The target is a DUF1064 domain-containing protein. Its site combines a strand and helix near the N-terminus with a second patch around another strand, and the binder is a 68-residue minibinder.

Target sequence: MRRKSTDNTDTMTASEFRRLISGDLPRNSITIGNRKVLNATKTEENGVIFDSRLERYMHDLLKSHGIGFLFQKRYTLQEPFTYNGENVRAITYTLDFYLPDYDMAIDTKGMATQQGKLRIKMLKRLFADLGRTTTIELPRTKDECAALVARLTSNR

Starting binder: QILRITKKERKALEDARADPSKAEGASKAINALTARSYADDGKGTEHRTYSLAQLMVMVDRVLDALDQ

Predicted starting complex, target first:
């Protein structure tokens, strides 16, 4: 009957989109470790840039266990503003991994520098202001990354 | 929050539904949309892995919802 195609504007709410991509998906197809179903058309160099070997280790670990994640999601911790005629740039933070299925943020580098520690605190404030109870995990070693993933897969 | 699907993203989803060998474009589209659905500014590289079966289900659902 009535079609939206004449509108030429494709929209939906963010929450509707998230519901569509998370509900009742085929489960057994996620656990194929090195399976290259999607990787058959790309390599690890195809647009994936890692900041450290630990970040790469965690990335490969999540993929091999079929855990969905957003990689290098950027947050604005403080908006830009003008101070006495001076433009002050935004403070931003790039999160290594966000796992929607667990509402979990993972950062493999956040505790390495004082700036990183400060930005983690600012991220917590941002999440609190948004009413989020997102878990923040800060593994420092390959063993800690592996233990984290083991906990996630055993609690499914 | 209103999520806008670009013409390129829509075409990538349609192409993959018609021809599963074009799944990479759909995967990129789904990742970009996912990032924007959670993002405050949309910057950064988003990367999720999907099986082909998962991706086709997602593609079908998204396209069906857009066409309602």
């Amino acid at each position: 009957m009535r079609r939206k195609s004449t509108d030429n504007t494709d929209t939906m709410t963010a929450s509707e989109f998230r519901r569509l991509i998370s509900g009742d998906l085929p489960r057994n197809s996620i656990t194929i470790g090195n399976r290259k179903v999607l990787n058959a058309t790309k390599t690890e160099e195809n647009g994936v840039i890692f900041d450290s070997r630990l970040e790469r280790y965690m990335h490969d670990l999540l993929k091999s266990h079929g855990i969905g994640f957003l990689f290098q999601k950027r947050y604005t911790l403080q908006e830009p503003f003008t101070y006495n005629g001076e433009n002050v740039r935004a403070i931003t933070y790039t999160l290594d991994f966000y796992l929607p299925d667990y509402d979990m943020a993972i950062d493999t580098k956040g505790m390495a520098t004082q700036q990183g520690k400060l930005r983690i605190k600012m991220l917590k404030r941002l999440f609190a202001d948004l009413g989020r109870t997102t878990t923040i995990e800060l593994p420092r070693t390959k063993d800690e990354c592996a233990a984290l993933v083991a906990r996630l897969t055993s609690n499914r | 929050q209103i999520l806008r699907i670009t013409k390129k993203e829509r075409k990538a989803l349609e192409d993959a539904r018609a021809d599963p060998s074009k799944a990479e474009g759909a995967s990129k589209a789904i990742n970009a949309l996912t990032a924007r659905s959670y993002a405050d500014d949309g910057k950064g590289t988003e990367h999720r892995t999907y099986s082909l079966a998962q991706l086709m289900v997602m593609v079908d659902r998204v396209l069906d919802a857009l066409d309602q």

Every structure and effect on binding here is computed, not measured. Mutations are always in the binder, and the residues they touch are the target's. Each mutant is built on and compared with the running best, initially the starting binder.

The first mutant changes arginine 4 to lysine, histidine 47 to tyrosine and glutamine 68 to serine. Arg4 rests on target Thr11, His47 on Phe69 and Phe71, and Gln68 grazes Lys4. Predicted affinity for the target: about the same. The pose shifts, Lys4 of the binder keeps Thr11, Tyr47 only brushes the phenylalanines, and Ser68 has no steady partner. None is kept.

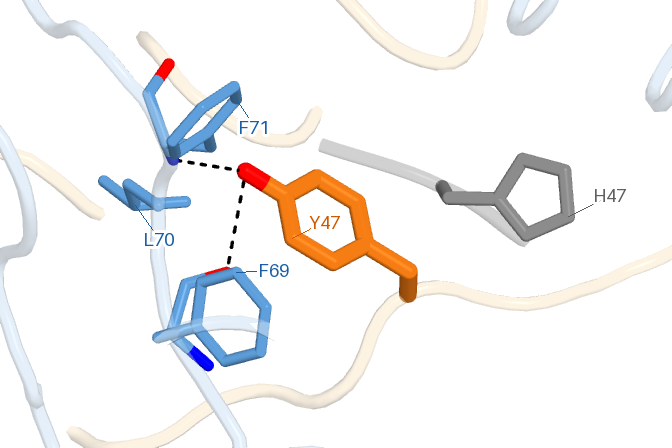
Histidine 47 to tyrosine near target Phe69 and Phe71, with the old binder overlaid on the new pose, the old side chain gray, the new orange and target residues blue. Each close-up shows one of several predicted models, with close polar atoms joined by dashes; only those that persist from model to model count as bonds in the text.

Next come alanine 35 to serine and threonine 45 to glutamate. Ala35 has no stable contact, while Thr45 skims target Phe71 and Gln72. The substitutions are predicted to be roughly neutral for affinity and are dropped. The pose moves, but neither new residue engages the target.

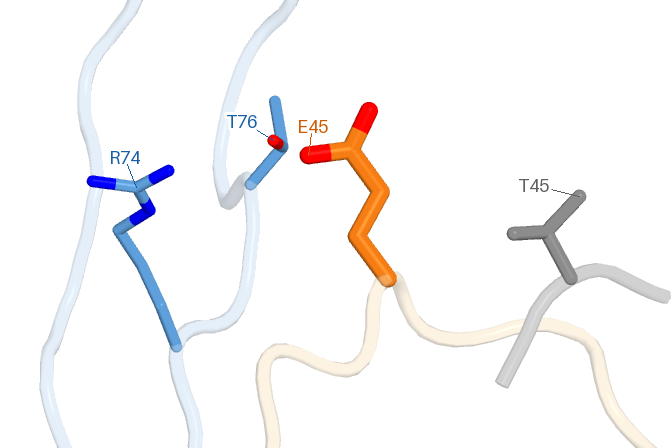
Threonine 45 to glutamate near target Arg74 and Thr76, with the old binder overlaid.

Arginine 4 to glutamate alters a residue lying against target Thr11. Per the model, recognition probably stays intact, and the starting binder stands. Glu4 still meets Thr11 in a shifted pose, suggesting that charge matters little here.

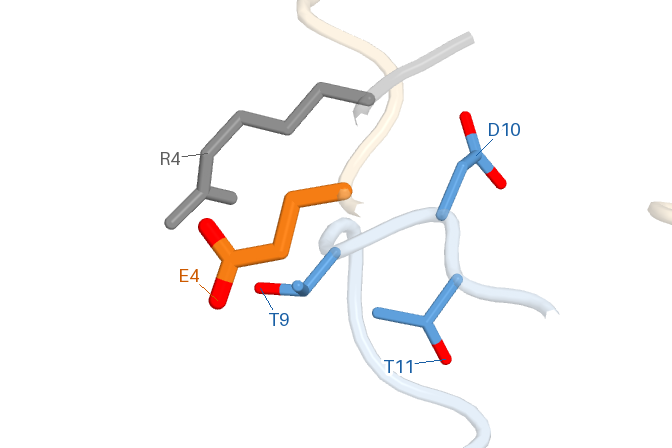
Arginine 4 to glutamate beside target Asp10 and Thr11.

Serine 27 to proline comes with aspartate 41 to proline. Ser27 has no lasting partner, and Asp41 brushes target Arg74, Tyr75 and Thr76. Predicted affinity: roughly maintained. The pose changes, neither proline holds a contact, and both are dropped.

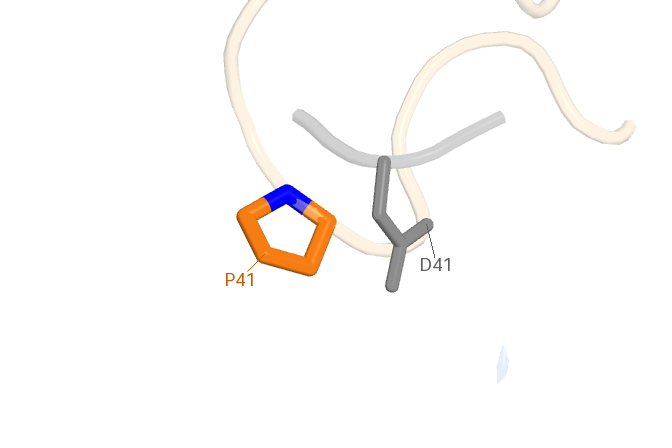
Aspartate 41 to proline, with the old binder overlaid and no target residue close enough to draw.

Glutamate 46 to tyrosine replaces a residue in the binder's second strand that scarcely reaches target Leu70, Phe71 and Lys73. The substitution greatly enhances predicted affinity, making this the running best. The pose shifts, and Tyr46 lies against Gly68, Phe69, Leu70 and Pro100. Binder Thr45 and His47 gain backbone hydrogen bonds with target Phe71 and Phe69, respectively, and His47 also bonds to His59. The aromatic ring probably suits this largely nonpolar patch better than a carboxylate, helping the strands pair.

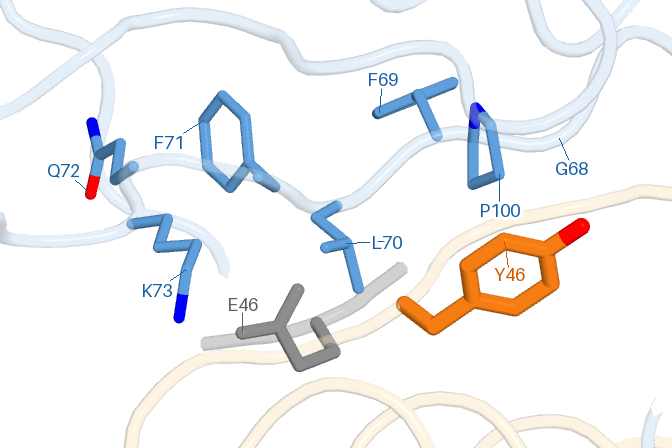
Glutamate 46 to tyrosine among target Gly68, Phe69, Leu70 and Pro100.

The next mutant combines arginine 4 to glutamate, leucine 33 to isoleucine and threonine 49 to aspartate. Arg4 touches target Thr11, Leu33 touches Phe17, and Thr49 bonds to the Lys63 backbone. Per the model, recognition is probably enhanced, and all three carry forward. Glu4 now only skims Asp10 and Thr11, Ile33 keeps Phe17, and Asp49 forms a salt bridge with Lys63. That charge pair is a plausible contributor, though its effect is not isolated.

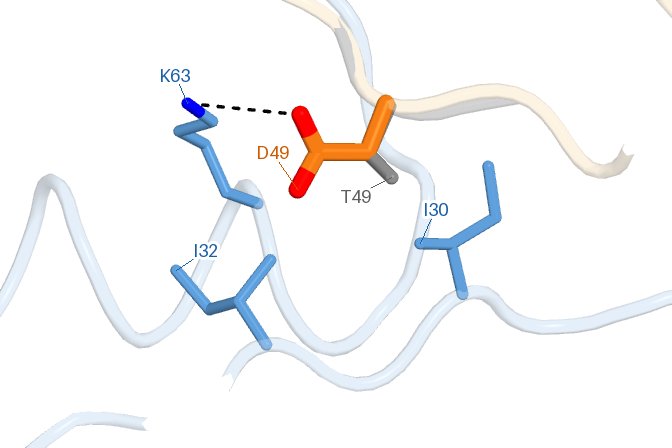
Threonine 49 to aspartate near target Ile30, Ile32 and Lys63.

Alanine 16 to valine and lysine 22 to asparagine alter two residues without stable target contacts. Predicted affinity: improved, so both join the running best. Neither new residue engages the target, so direct contacts do not explain the gain. Elsewhere a few contacts lapse, while binder Asp49 picks up target Lys42 and the Thr43 backbone, and binder Tyr50 gains a backbone hydrogen bond with Thr41.

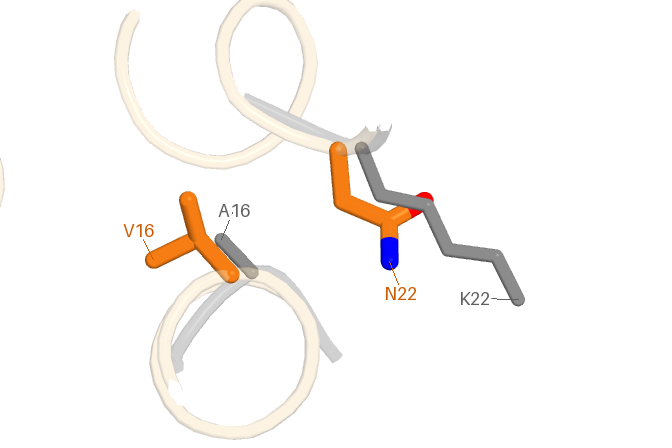
Alanine 16 to valine and lysine 22 to asparagine, with no target residue close enough to draw.

Leucine 3 to histidine accompanies aspartate 49 to glutamine. Leu3 pairs its backbone with target Met12 and lies against Thr13, Ala14 and Phe17, while Asp49 holds Lys42, Thr43 and Lys63. The substitutions sharply reduce predicted affinity and are discarded. His3 retains only Met12 and Ala14, and Gln49 touches Lys63 without a salt bridge. Lost nonpolar packing and lost charge may both matter.

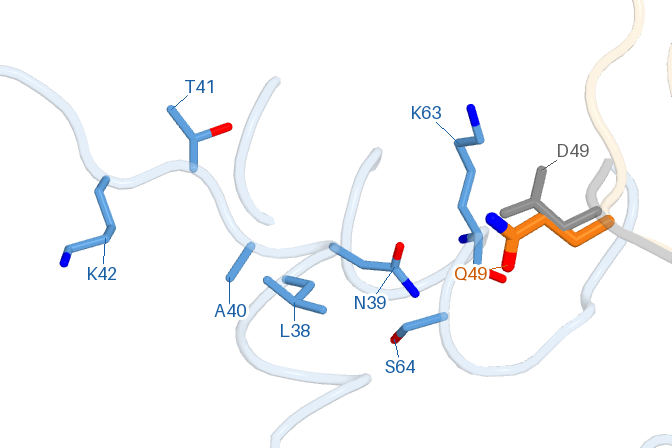
Aspartate 49 to glutamine near target Thr41, Lys42 and Lys63.

Next are histidine 47 to valine, methionine 58 to tyrosine and glutamine 68 to aspartate. His47 contacts target Glu45, His59, Phe69 and Phe71, Met58 rests on Ile21 and Leu25, and Gln68 grazes Lys4. Modelled recognition is probably about the same, and the running best stands. Val47 keeps the Phe69 backbone bond and reaches Lys63, Tyr58 adds a bond to the Ser22 backbone, and Asp68 is unengaged. These gains may offset losses that include the salt bridge of binder Asp49.

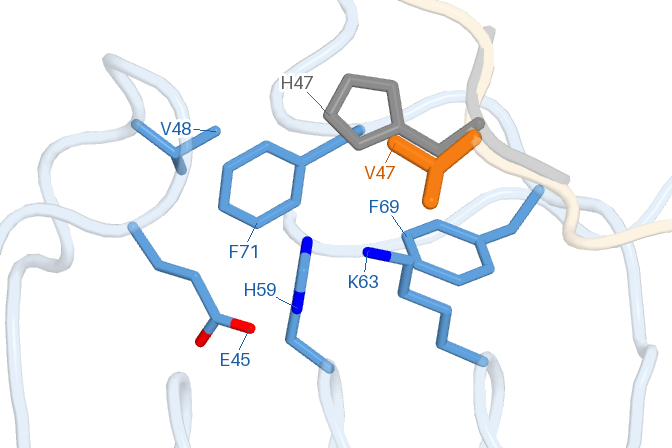
Histidine 47 to valine near target His59, Lys63, Phe69 and Phe71.

Alanine 23 to leucine is paired with aspartate 49 to histidine. Ala23 sits against target Thr41, and Asp49 bridges to Lys63. Predicted affinity: much worse, so neither is kept. Leu23 has no stable contact, His49 moves to Ile32, and binder Tyr50 loses its bond with Thr41. Either larger side chain could be unsettling the fit against this target loop.

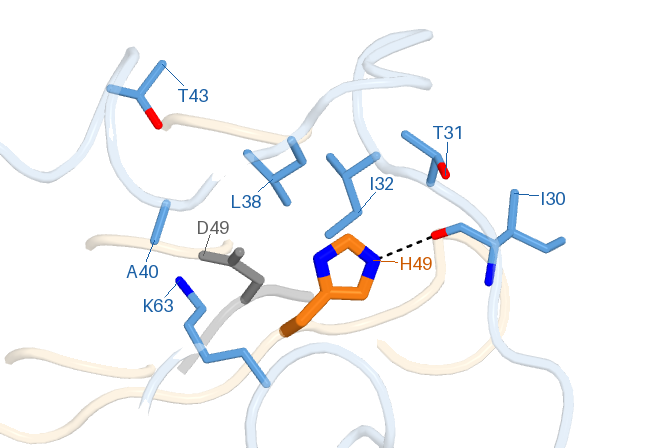
Aspartate 49 to histidine near target Ile32, Thr43 and Lys63.

Another mutant changes arginine 48 to lysine and alanine 65 to leucine. Arg48 bonds to the target Gly66 backbone and touches Gly68, while Ala65 hardly reaches Met12, Glu16 and Leu20. The pair greatly reduces predicted affinity and is dropped. Leu65 now presses against all three neighbors, but Lys48 loses Gly66, and binder His47 and Asp49 lose bonds to His59 and Thr43. Added packing apparently does not make up for a disturbed hydrogen-bond network.

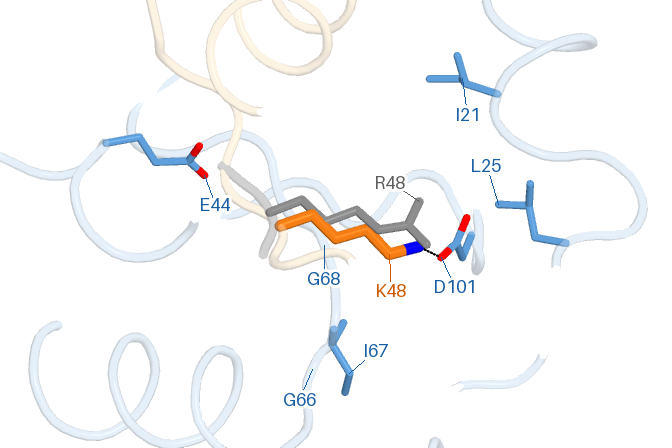
Arginine 48 to lysine near target Gly66, Ile67 and Gly68.

Isoleucine 5 to lysine, threonine 45 to phenylalanine and aspartate 67 to threonine come together. Ile5 and Thr45 make backbone bonds with target Asp10 and Phe71, and Asp67 skims Arg3 and Lys4. Per the model, recognition is probably severely impaired, and none is retained. The binder cannot be placed reliably, so contacts offer no explanation.

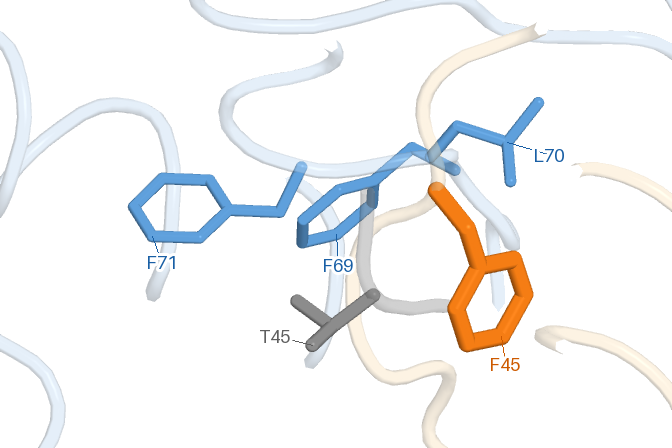
Threonine 45 to phenylalanine near target Phe69, Leu70 and Phe71, with the mutant overlaid on the earlier pose.

Histidine 47 to tyrosine now joins aspartate 49 to threonine. The old side chains bond to target His59 and Lys63, respectively. Predicted affinity: far lower, leaving the running best unchanged. Tyr47 keeps Phe69 and Phe71 but loses Glu45 and His59, while Thr49 only grazes Asn28, Lys63 and Gly66. Giving up two polar anchors at once is a likely cause.

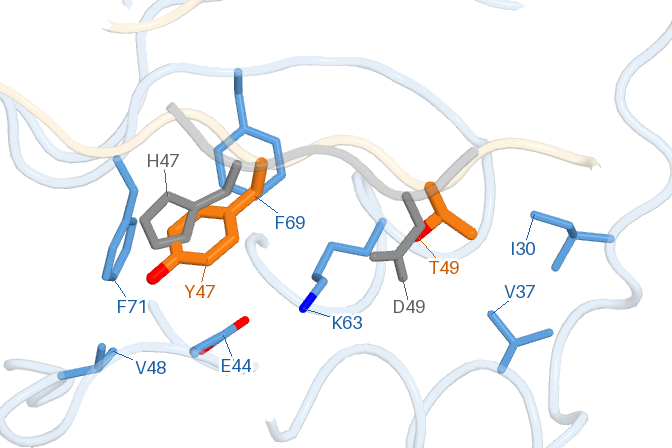
Histidine 47 to tyrosine and aspartate 49 to threonine near target Lys63, Phe69 and Phe71.

The following mutant carries aspartate 41 to serine, glycine 42 to aspartate and aspartate 49 to threonine. Asp41 forms salt bridges with target Lys73 and Arg132, the Gly42 backbone bonds to Lys73, and Asp49 pairs with Lys63. The substitutions reduce predicted affinity and are set aside. Ser41 disengages, Asp42 merely brushes Arg74, and Thr49 bonds to the Lys63 backbone. New contacts elsewhere with target Thr41 and Thr43 may soften the loss of the salt bridges.

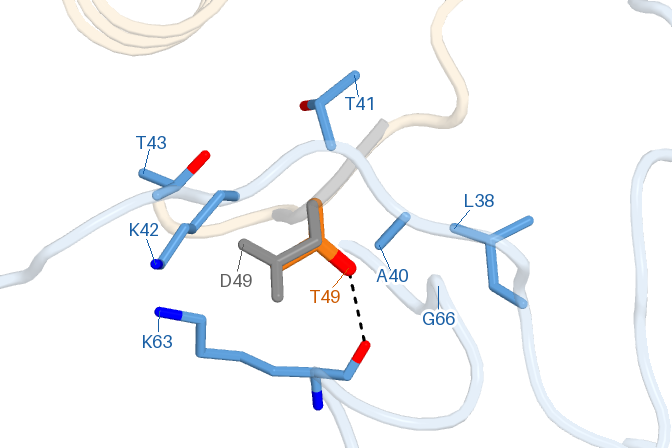
Aspartate 49 to threonine near target Lys42, Thr43 and Lys63.

Glutamate 24 to aspartate comes with aspartate 41 to leucine. Glu24 skims the target loop from Thr41 to Glu44, and Asp41 pairs with Lys73 and Arg132. The model suggests strongly impaired recognition, and both are dropped. Asp24 has no lasting contact, while Leu41 lies against Leu70, Lys73 and Tyr98. Binder Tyr38, Gly42 and Lys43 lose their backbone bonds to Lys73 and Arg74, suggesting that nonpolar packing is a poor replacement for charge in this basic region.

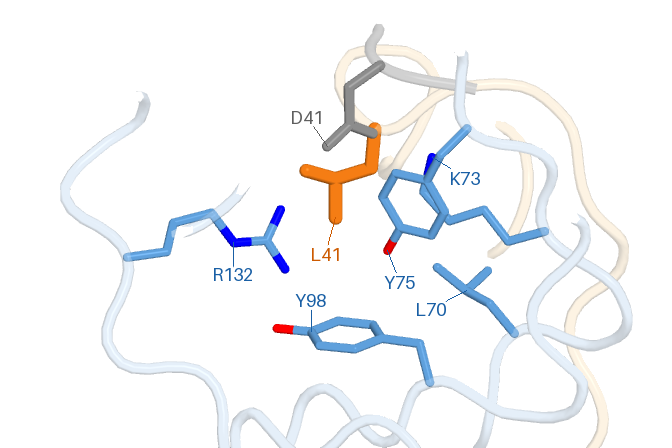
Aspartate 41 to leucine among target Leu70, Lys73, Tyr98 and Arg132.

Next come glutamine 1 to tyrosine and leucine 66 to lysine. Gln1 touches target Ala14 and pairs with its backbone, and Leu66 rests on Asp10 and Met12. Predicted affinity: greatly worsened, so neither stays. Tyr1 keeps only the backbone bond, and Lys66 turns to Asn8. Losing nonpolar cover on Met12 may contribute.

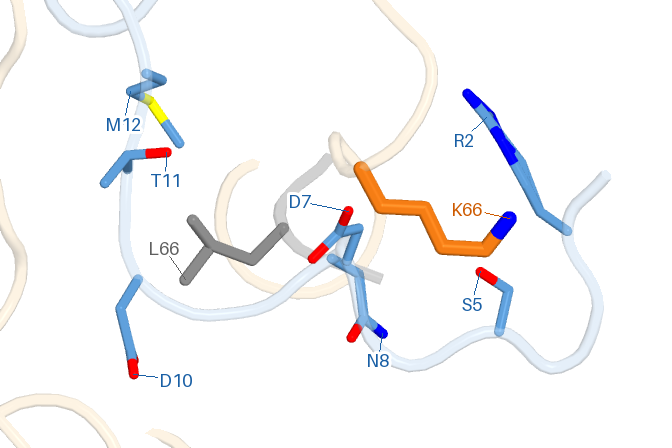
Leucine 66 to lysine near target Asn8, Asp10 and Met12.

Lysine 7 to threonine, lysine 43 to tyrosine and tyrosine 46 to alanine form another mutant. Lys7 touches target Asn8, Lys43 pairs backbones with Arg74, and Tyr46 covers Gly68, Phe69 and Leu70. The substitutions steeply reduce predicted affinity and are discarded. No dependable pose emerges. Removing the Tyr46 ring is a plausible cause given its earlier effect, but the other mutations may share the blame.

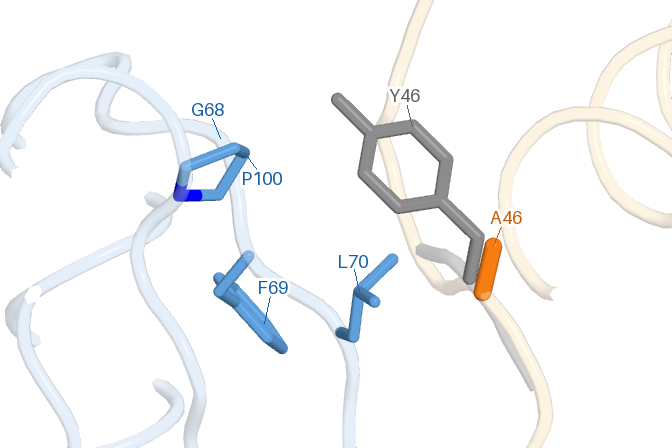
Tyrosine 46 to alanine near target Gly68, Phe69, Leu70 and Pro100.

Aspartate 41 to serine is combined with threonine 45 to tyrosine and histidine 47 to tyrosine. Asp41 bridges target Lys73 and Arg132, Thr45 pairs with Phe71, and His47 bonds to His59 and Phe69. Per the model, recognition is probably much impaired, and none is kept. Both tyrosines preserve the strand pairing, but Ser41 disengages and Tyr47 loses His59. Backbone pairing alone seems insufficient.

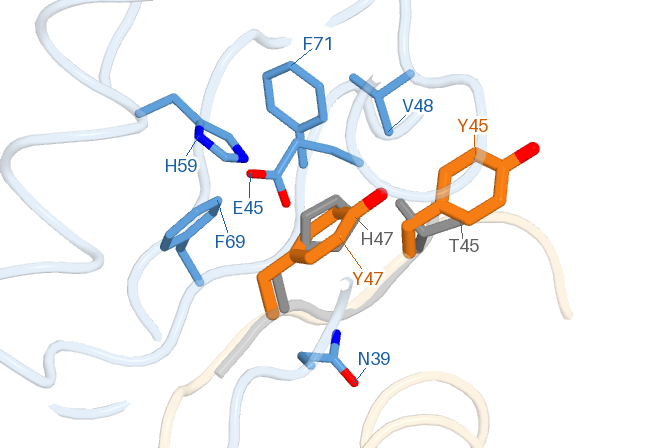
Histidine 47 to tyrosine and threonine 45 to tyrosine near target His59, Phe69 and Phe71.

The overall best carries glutamate 46 to tyrosine, arginine 4 to glutamate, leucine 33 to isoleucine, threonine 49 to aspartate, alanine 16 to valine and lysine 22 to asparagine. It is predicted to bind far better than the start, with a confidently modelled interface.

Final binder: QILEITKKERKALEDVRADPSNAEGASKAINAITARSYADDGKGTYHRDYSLAQLMVMVDRVLDALDQ

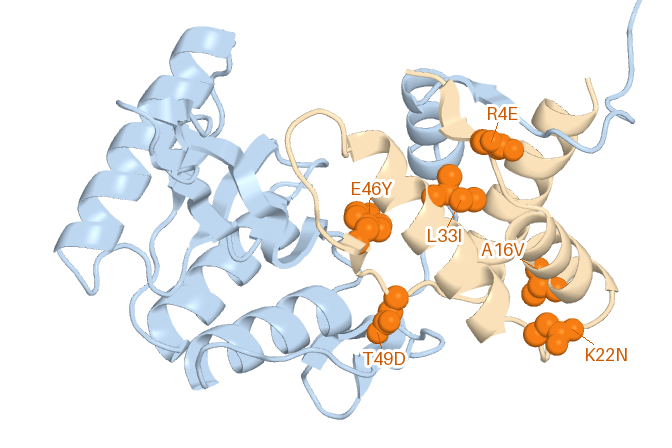
The final complex, with the target pale blue, the binder pale orange and side chains that differ from the start as orange spheres.

The predictions most clearly favor an aromatic residue at binder position 46, covering target Gly68 to Leu70, with positions 45 and 47 pairing along the target strand. They also favor aspartates at 41 and 49, the first facing target Lys73 and Arg132 and the second Lys63, although that evidence comes from combined mutations. Binder His47 and Arg48 supply hydrogen bonds between these anchors, and valine is tolerated at 47 in one combination. Around target Met12, Phe17, Ile21 and Leu25, the favored design keeps nonpolar side chains at binder positions 3, 30, 33, 57, 58, 62 and 66. The predictions disfavor combinations that remove the aspartates, shrink Tyr46, replace Arg48 or put polar residues at 3 or 66, and extra packing gained at the expense of polar contacts is best avoided.